A nanobody against a bacterial RNA-binding protein, one swap at a time

The target, a bacterial RNA-binding protein, possibly one domain of a longer chain: MTSENYLSQTRELAGVPVNVTSYKIGDRFYCHVSSVDPGATIARVEAASSAAAETLALGKAAARLSGKRG
The starting nanobody, 118 residues: QVQLVESGGGLVQPGGSLRLSCVASGFTSSDYLMNWFRQAPGKEREFVAGVYSEYSYTYYADSVKGRFTVSRDDAKNTVYLQMNSLKPEDTGVYYCKRVDDKSPEPLWGQGTQVTVSS

Folding the sequences together gives this model.
Amino acid sequence: MTSENYLSQTRELAGVPVNVTSYKIGDRFYCHVSSVDPGATIARVEAASSAAAETLALGKAAARLSGKRG
Amino acid sequence: QVQLVESGGGLVQPGGSLRLSCVASGFTSSDYLMNWFRQAPGKEREFVAGVYSEYSYTYYADSVKGRFTVSRDDAKNTVYLQMNSLKPEDTGVYYCKRVDDKSPEPLWGQGTQVTVSS
């Protein structure tokens, strides 16, 4: 399978610059949030739509950046 | 089968308080995000506040920080919005919106009217 609908953009989340990367493989949608520097993954989510994946990944990343982890 | 139902809206004077409830039923995912939005007449829906299920992480629009608080009661499948120090600009229909990893589309409730007027 190859990725489709690849999109990557830089945003600021909780004062931290992050890269938000979205793509599709088959009928599943993925979103990764990583720090711009040093480039570490903060959160990744698989979901049933692109919008759901992005929304959840941003939420998870924000929670983790605030120092709240389970 | 799945639904969200808001309640707790009403008419209140400036400076007053209201607590809104959003009751969820039929959902199977525990990994979710629940946001409150509001819509004033003639305007688009705007984000107010929300919670991400992991750690019950809450977040707020700048216009409501310090006045509104989101909380959860998982036993009742309910998310609350406590609104204090209400202002006329808080007037609108308040909707809850759920996003989870199982559903391709977000689900919206029907809304509850909040009116802040002297």

The site on the target is built largely from small residues. Its helices contribute A52, T55, L56, G59, K60, A62, A63, R64 and S66, its strands V45, E46 and A47, and a loop A48 and S49. The surface is therefore shallow and mostly nonpolar, with positive charge at K60 and R64. Everything said here about structure, binding and ranking comes from computational prediction; none of it has been measured.

Nanobody residues are numbered straight along the chain, not by an antibody scheme. In the starting model, three CDR2 tyrosines lie along the target's helices: Y52 at G59 and K60, Y55 at A63, K68, R69 and G70, and Y57 at A62, A63 and S66. From CDR3, V99 sits among A52, T55 and L56, D101 meets A47 and pairs backbone to backbone with A48, and P104 covers A48 while its backbone hydrogen-bonds to S49. Each design below is compared with the parent sequence, meaning the best one found so far.

The first design is Y57F. In the starting nanobody, Y57 of CDR2 rests against the target's A62, A63 and S66, and the swap removes only its hydroxyl. The design ranks worse, so the start remains the parent sequence. The model no longer places the nanobody with confidence, so there are no new contacts to read. Since the ring is kept, the likely loss is the polar hydroxyl in a spot that includes S66.

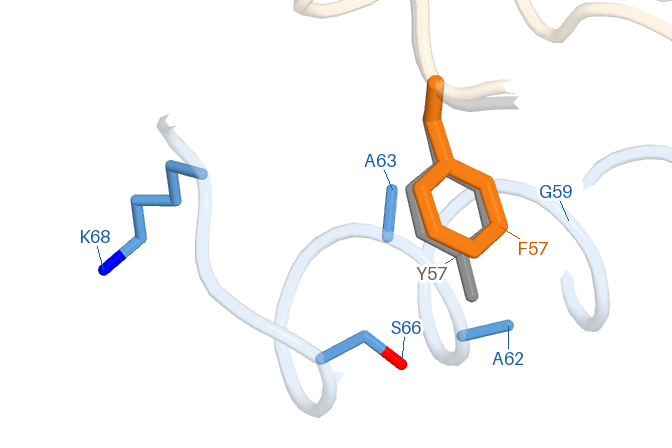
Close-up of Y57F, with the old side chain in gray, the new one in orange and target residues including A62, A63 and S66 in blue. Each close-up shows one of several predicted models, with close polar atoms joined by dashes; the discussion ignores those that don't recur across predictions.

Next comes Y52S, also in CDR2. Y52 lays its ring over the target's G59 and K60, and serine puts a very small polar group there instead. By the score this design is far inferior, and the parent sequence stands. No reliable placement comes out of the model. Probably serine is too small to cover the surface that the tyrosine ring covered.

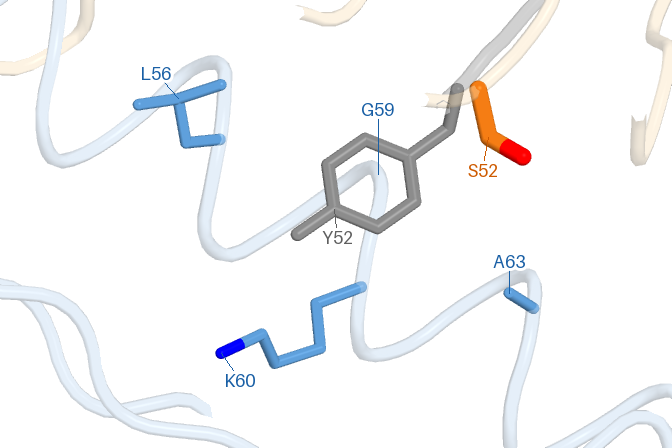
Close-up of Y52S, the variant laid onto the earlier design's pose, with target residues L56, G59, K60 and A63.

Y57V returns to the tyrosine beside A62, A63 and S66, this time replacing it with a short, branched, nonpolar side chain. The result ranks worse and is not kept. Again the predicted pose is too uncertain to give contacts. Valine lacks both the ring and the hydroxyl, so it plausibly leaves this patch less well covered.

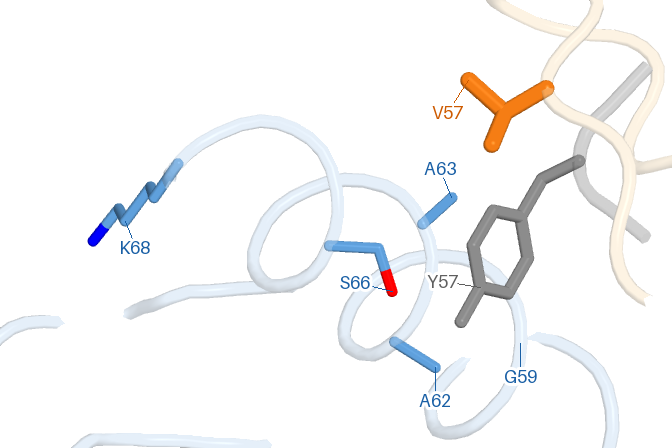
Close-up of Y57V, with target residues including A62, A63 and S66.

In Y55D, the CDR2 tyrosine that lies against the target's A63, K68, R69 and G70 gives way to aspartate. With K68 and R69 nearby, a negative charge might look attractive. The design is nevertheless inferior by the score, and the parent sequence is unchanged. The modelled complex is not well defined. The opposite charge does not seem to make up for losing the broad aromatic ring.

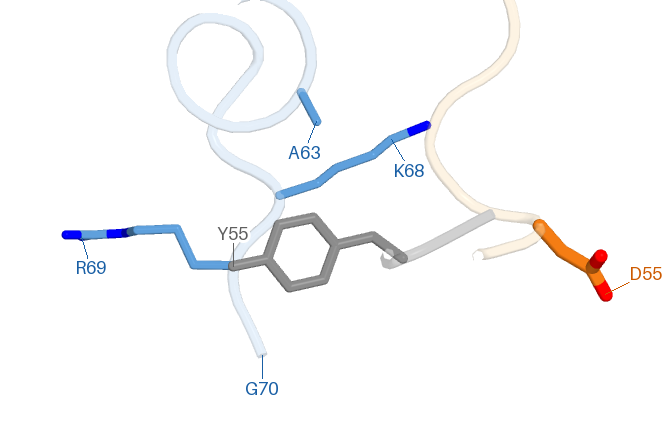
Close-up of Y55D, the variant laid onto the earlier design's pose, with target residues A63, K68, R69 and G70.

Y52G strips the side chain from position 52 altogether, taking away what covered G59 and K60. This design ranks far worse than the parent sequence and is dropped. As with serine, no trustworthy pose results. Glycine offers nothing to fill the space over the helix, which is the simplest explanation.

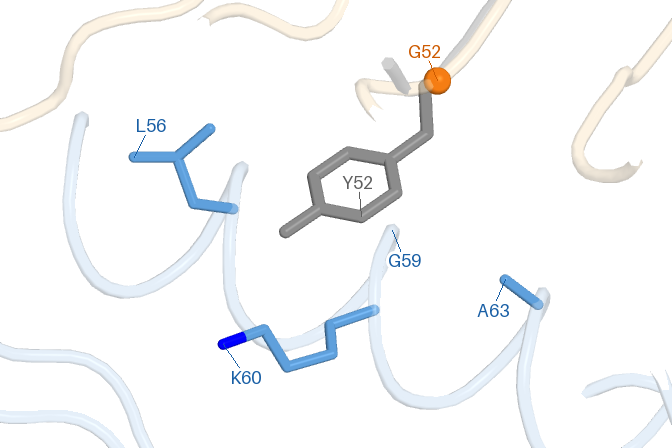
Close-up of Y52G, the variant laid onto the earlier design's pose, with target residues L56, G59, K60 and A63.

D101Q moves to CDR3. D101 touches the target's A47 and shares a backbone-to-backbone hydrogen bond with A48. Glutamine is longer and carries no charge. The design ranks better and becomes the new parent sequence. The bond to A48 persists, the Q101 side chain now hydrogen-bonds to the backbone of E46, and it also reaches L56, while Y55 gives up its contact with R69. The extra length and the neutral amide probably account for the added contacts.

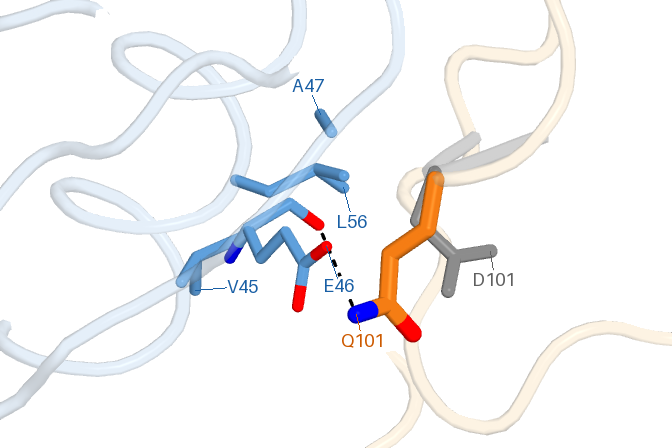
Close-up of D101Q, with target residues V45, E46, A47 and L56.

D100S alters the neighboring CDR3 residue, an aspartate that only grazes the target's A52 and L56. By the score the design is inferior, so D100 stays. S100 makes the same slight contacts. Elsewhere, L33 of the nanobody gains contact with T55, and D31 loses its salt bridge with K60. The contacts at position 100 itself do not explain the drop.

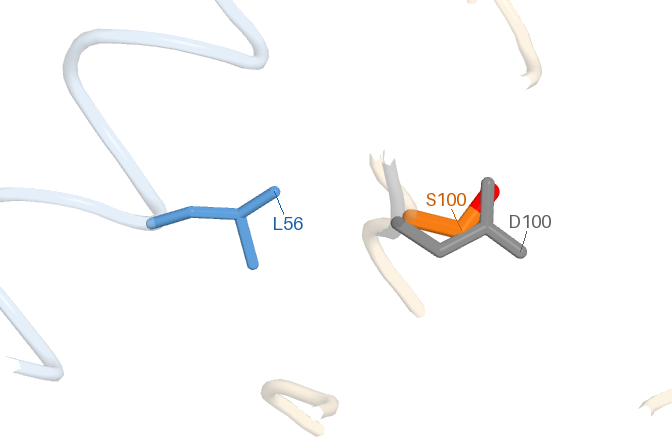
Close-up of D100S, with target residue L56.

E54D keeps the negative charge in CDR2 but shortens the side chain by one carbon. E54 lies along the target's K60 and forms a salt bridge with R64. The shorter version ranks worse and is not carried forward. D54 holds no lasting contact with the target, although Q101 picks up A47. The likely reason is reach: the charge is still there, but too far back to be useful.

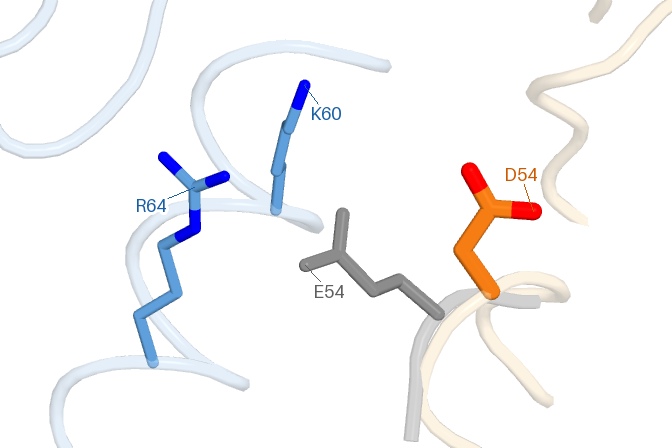
Close-up of E54D, with target residues K60 and R64.

L33Y is a swap in CDR1, where L33 makes only light contact with the target's T55 and L56. Tyrosine is bulkier and adds a hydroxyl. The design turns out far inferior by the score, and L33 is retained. The model gives no dependable arrangement of the two proteins. Perhaps there is no room for the larger ring here, though without a clear pose that remains a guess.

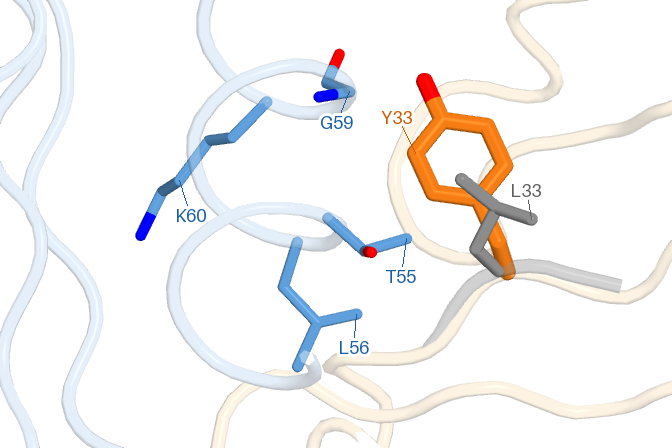
Close-up of L33Y, the variant laid onto the earlier design's pose, with target residues T55, L56, G59 and K60.

Y52F revisits the CDR2 position over the helix. In the current parent sequence, Y52 touches the target's L56 as well as G59 and K60, and the swap takes away just the hydroxyl. The design ranks better and is the parent sequence from here on. F52 keeps all three contacts, and Y57 gains a hydrogen bond to S66. A purely nonpolar ring appears to suit this surface at least as well as tyrosine does.

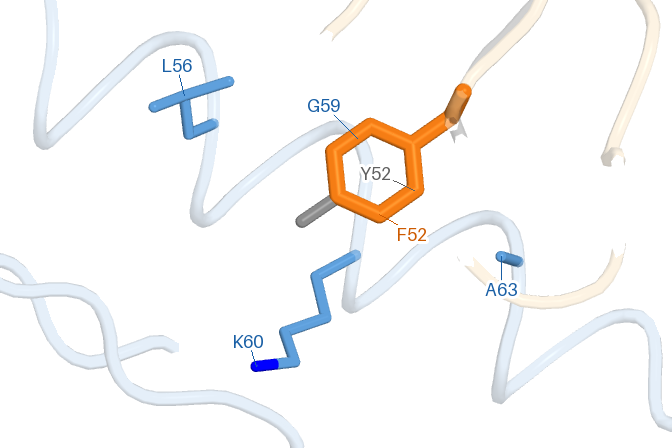
Close-up of Y52F, with target residues L56, G59, K60 and A63.

S103L places a larger, greasy side chain in CDR3, where S103 lightly brushes the target's A48 and A52. This one is inferior by the score, and serine remains. L103 adds only a glancing touch on S49. Y55 gains K68 and Q101 gains A47, so the contact list, if anything, grows. It does not account for the lower ranking.

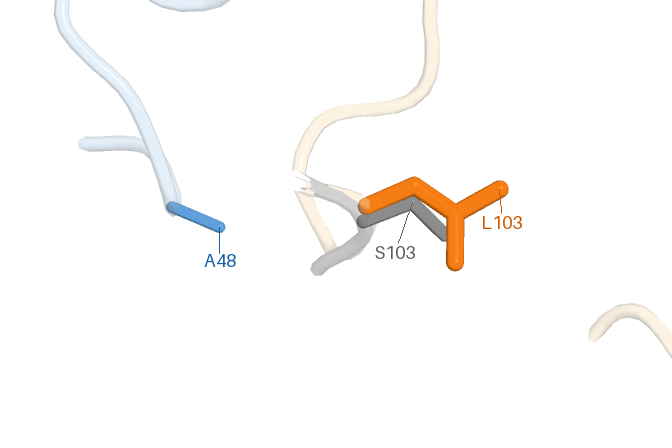
Close-up of S103L, with target residue A48.

F52M tests a flexible, unbranched, nonpolar side chain in place of the ring that covers L56, G59 and K60. It ranks worse than the parent sequence, which keeps F52. M52 still meets G59 and K60 but lets go of L56. Methionine is nonpolar too, so what is missing is probably the broad, rigid face of an aromatic ring.

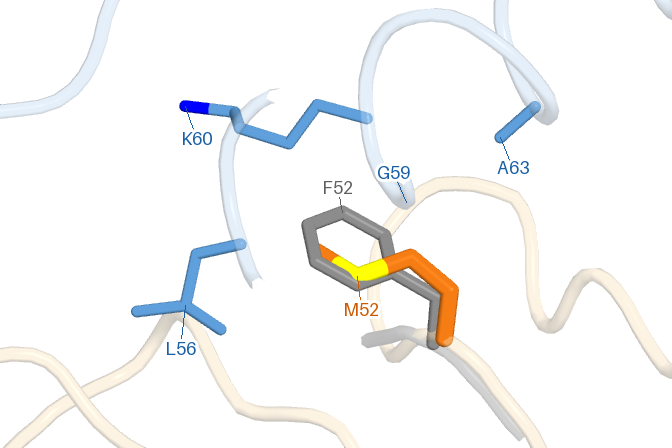
Close-up of F52M, with target residues L56, G59, K60 and A63.

F52I tries a shorter, branched side chain at the same place, again replacing the phenylalanine that spans L56, G59 and K60. The score puts this design far below the parent sequence, so it goes no further. I52 holds on to G59 alone, and Y55 loses A63 as well. Isoleucine is likely too small to span the patch.

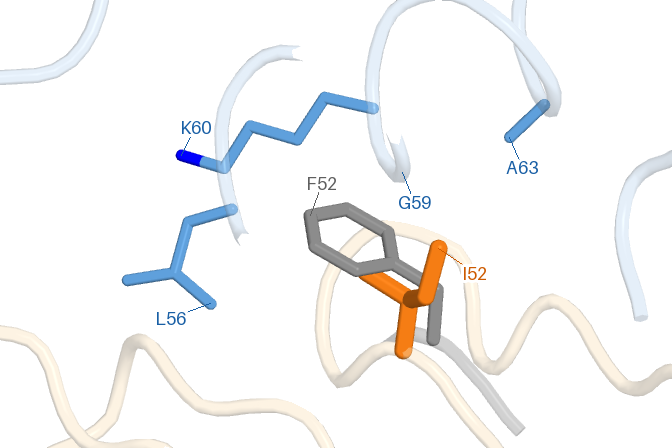
Close-up of F52I, with target residues L56, G59, K60 and A63.

D31L exchanges a charged CDR1 residue for a nonpolar one. D31 lies against the target's K60 and forms a salt bridge with it, so the swap gives up an obvious attraction. The design is superior by the score and takes over as the parent sequence. L31 settles against V45 and L56, Y55 gains a hydrogen bond to R64, and Q101 gains A47. In exchange, E54 loses its packing against K60 and its salt bridge with R64, and Y57 loses its bond to S66. The nonpolar contact with V45 and L56 may be worth more than the charge pair.

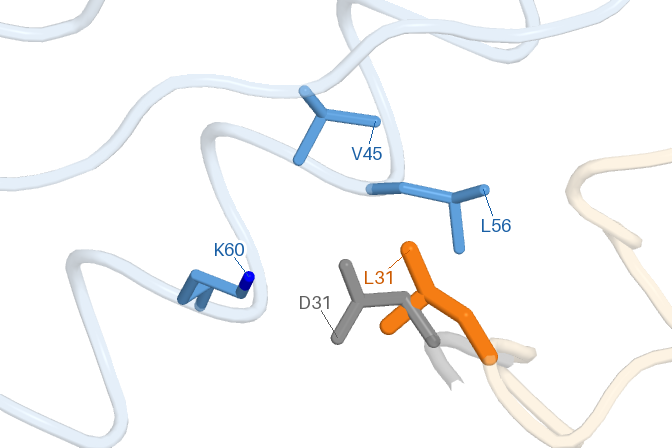
Close-up of D31L, with target residues V45, L56 and K60.

L31V trims that leucine, which touches V45 and L56, to a smaller nonpolar side chain. The trimmed version ranks worse, and L31 stays. V31 makes only slight contact with L56 and none with V45, while Y55 gains K68. Valine has the right polarity but seems too short to fill the space.

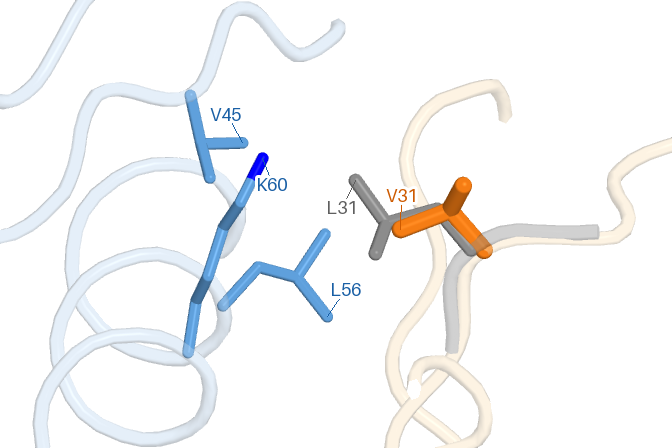
Close-up of L31V, with target residues V45, L56 and K60.

L31K keeps a long side chain at position 31 but ends it in a positive charge, in place of the leucine against V45 and L56. By the score it is far inferior and is set aside. No confident placement survives. A positive charge is a poor match for a nonpolar pocket edge with K60 close by.

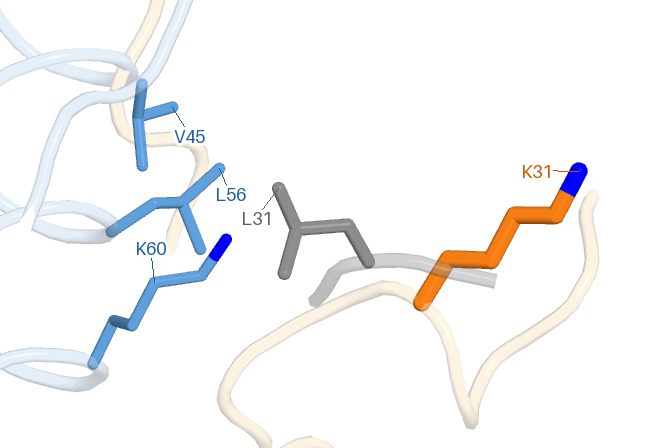
Close-up of L31K, the variant laid onto the earlier design's pose, with target residues V45, L56 and K60.

Y55F removes the hydroxyl from the CDR2 tyrosine that now rests on the target's A63 and R64 and hydrogen-bonds to R64. The design ranks about level with the parent sequence, so Y55 is kept. F55 retains both packing contacts and loses only the hydrogen bond. That bond therefore seems to add little to the prediction.

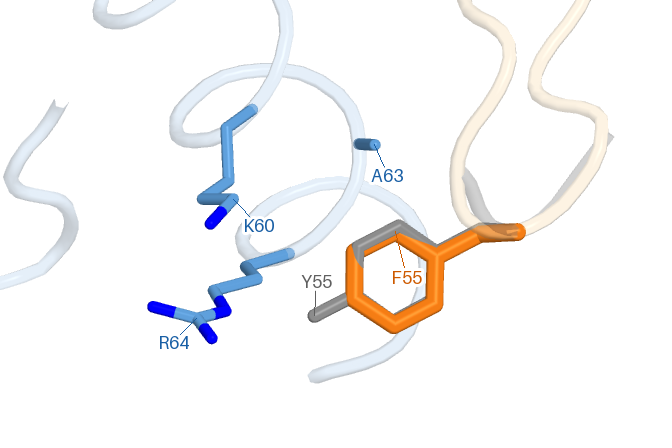
Close-up of Y55F, with target residues K60, A63 and R64.

The best design is thus the start plus D31L + Y52F + D101Q, and it ranks far better than the start. Its predicted interface is modelled with moderate confidence.

The final nanobody: QVQLVESGGGLVQPGGSLRLSCVASGFTSSLYLMNWFRQAPGKEREFVAGVFSEYSYTYYADSVKGRFTVSRDDAKNTVYLQMNSLKPEDTGVYYCKRVDQKSPEPLWGQGTQVTVSS

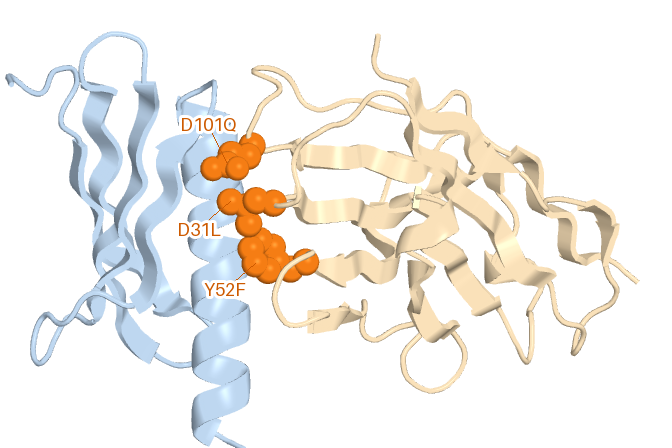
The whole final complex, with the target in pale blue, the nanobody in pale orange and the side chains that differ from the start as orange spheres.

What the predictions favor on this target is mostly snug, nonpolar cover over its small residues. The clearest case is nanobody position 52, above L56, G59 and K60: it wants an aromatic ring, with phenylalanine ahead of tyrosine, and methionine, isoleucine, serine and glycine all falling short. Position 55, by A63 and R64, also favors a ring, but its hydroxyl looks optional and aspartate is a poor replacement. Position 57, beside A62, A63 and S66, is different, because there tyrosine outranks both phenylalanine and valine.

Position 31 favors leucine, long enough to reach V45 and L56; valine is too small, and lysine and the original aspartate both rank lower. Negative charge still has a place at position 54, where glutamate outranks aspartate and pairs with K60 in the final model. At position 101, glutamine does better than aspartate, bonding to the backbone of E46 while the nanobody's own backbone pairs with A48. V99, against A52, T55 and L56, and P104, at A48 and S49, complete the interface but were never varied, so their importance is untested.

The things to avoid are small or polar replacements at position 52, added positive charge near K60, and extra bulk at positions 33 and 103. D100 is also best left alone. For positions 33, 100 and 103 the predictions show the penalty more clearly than its cause.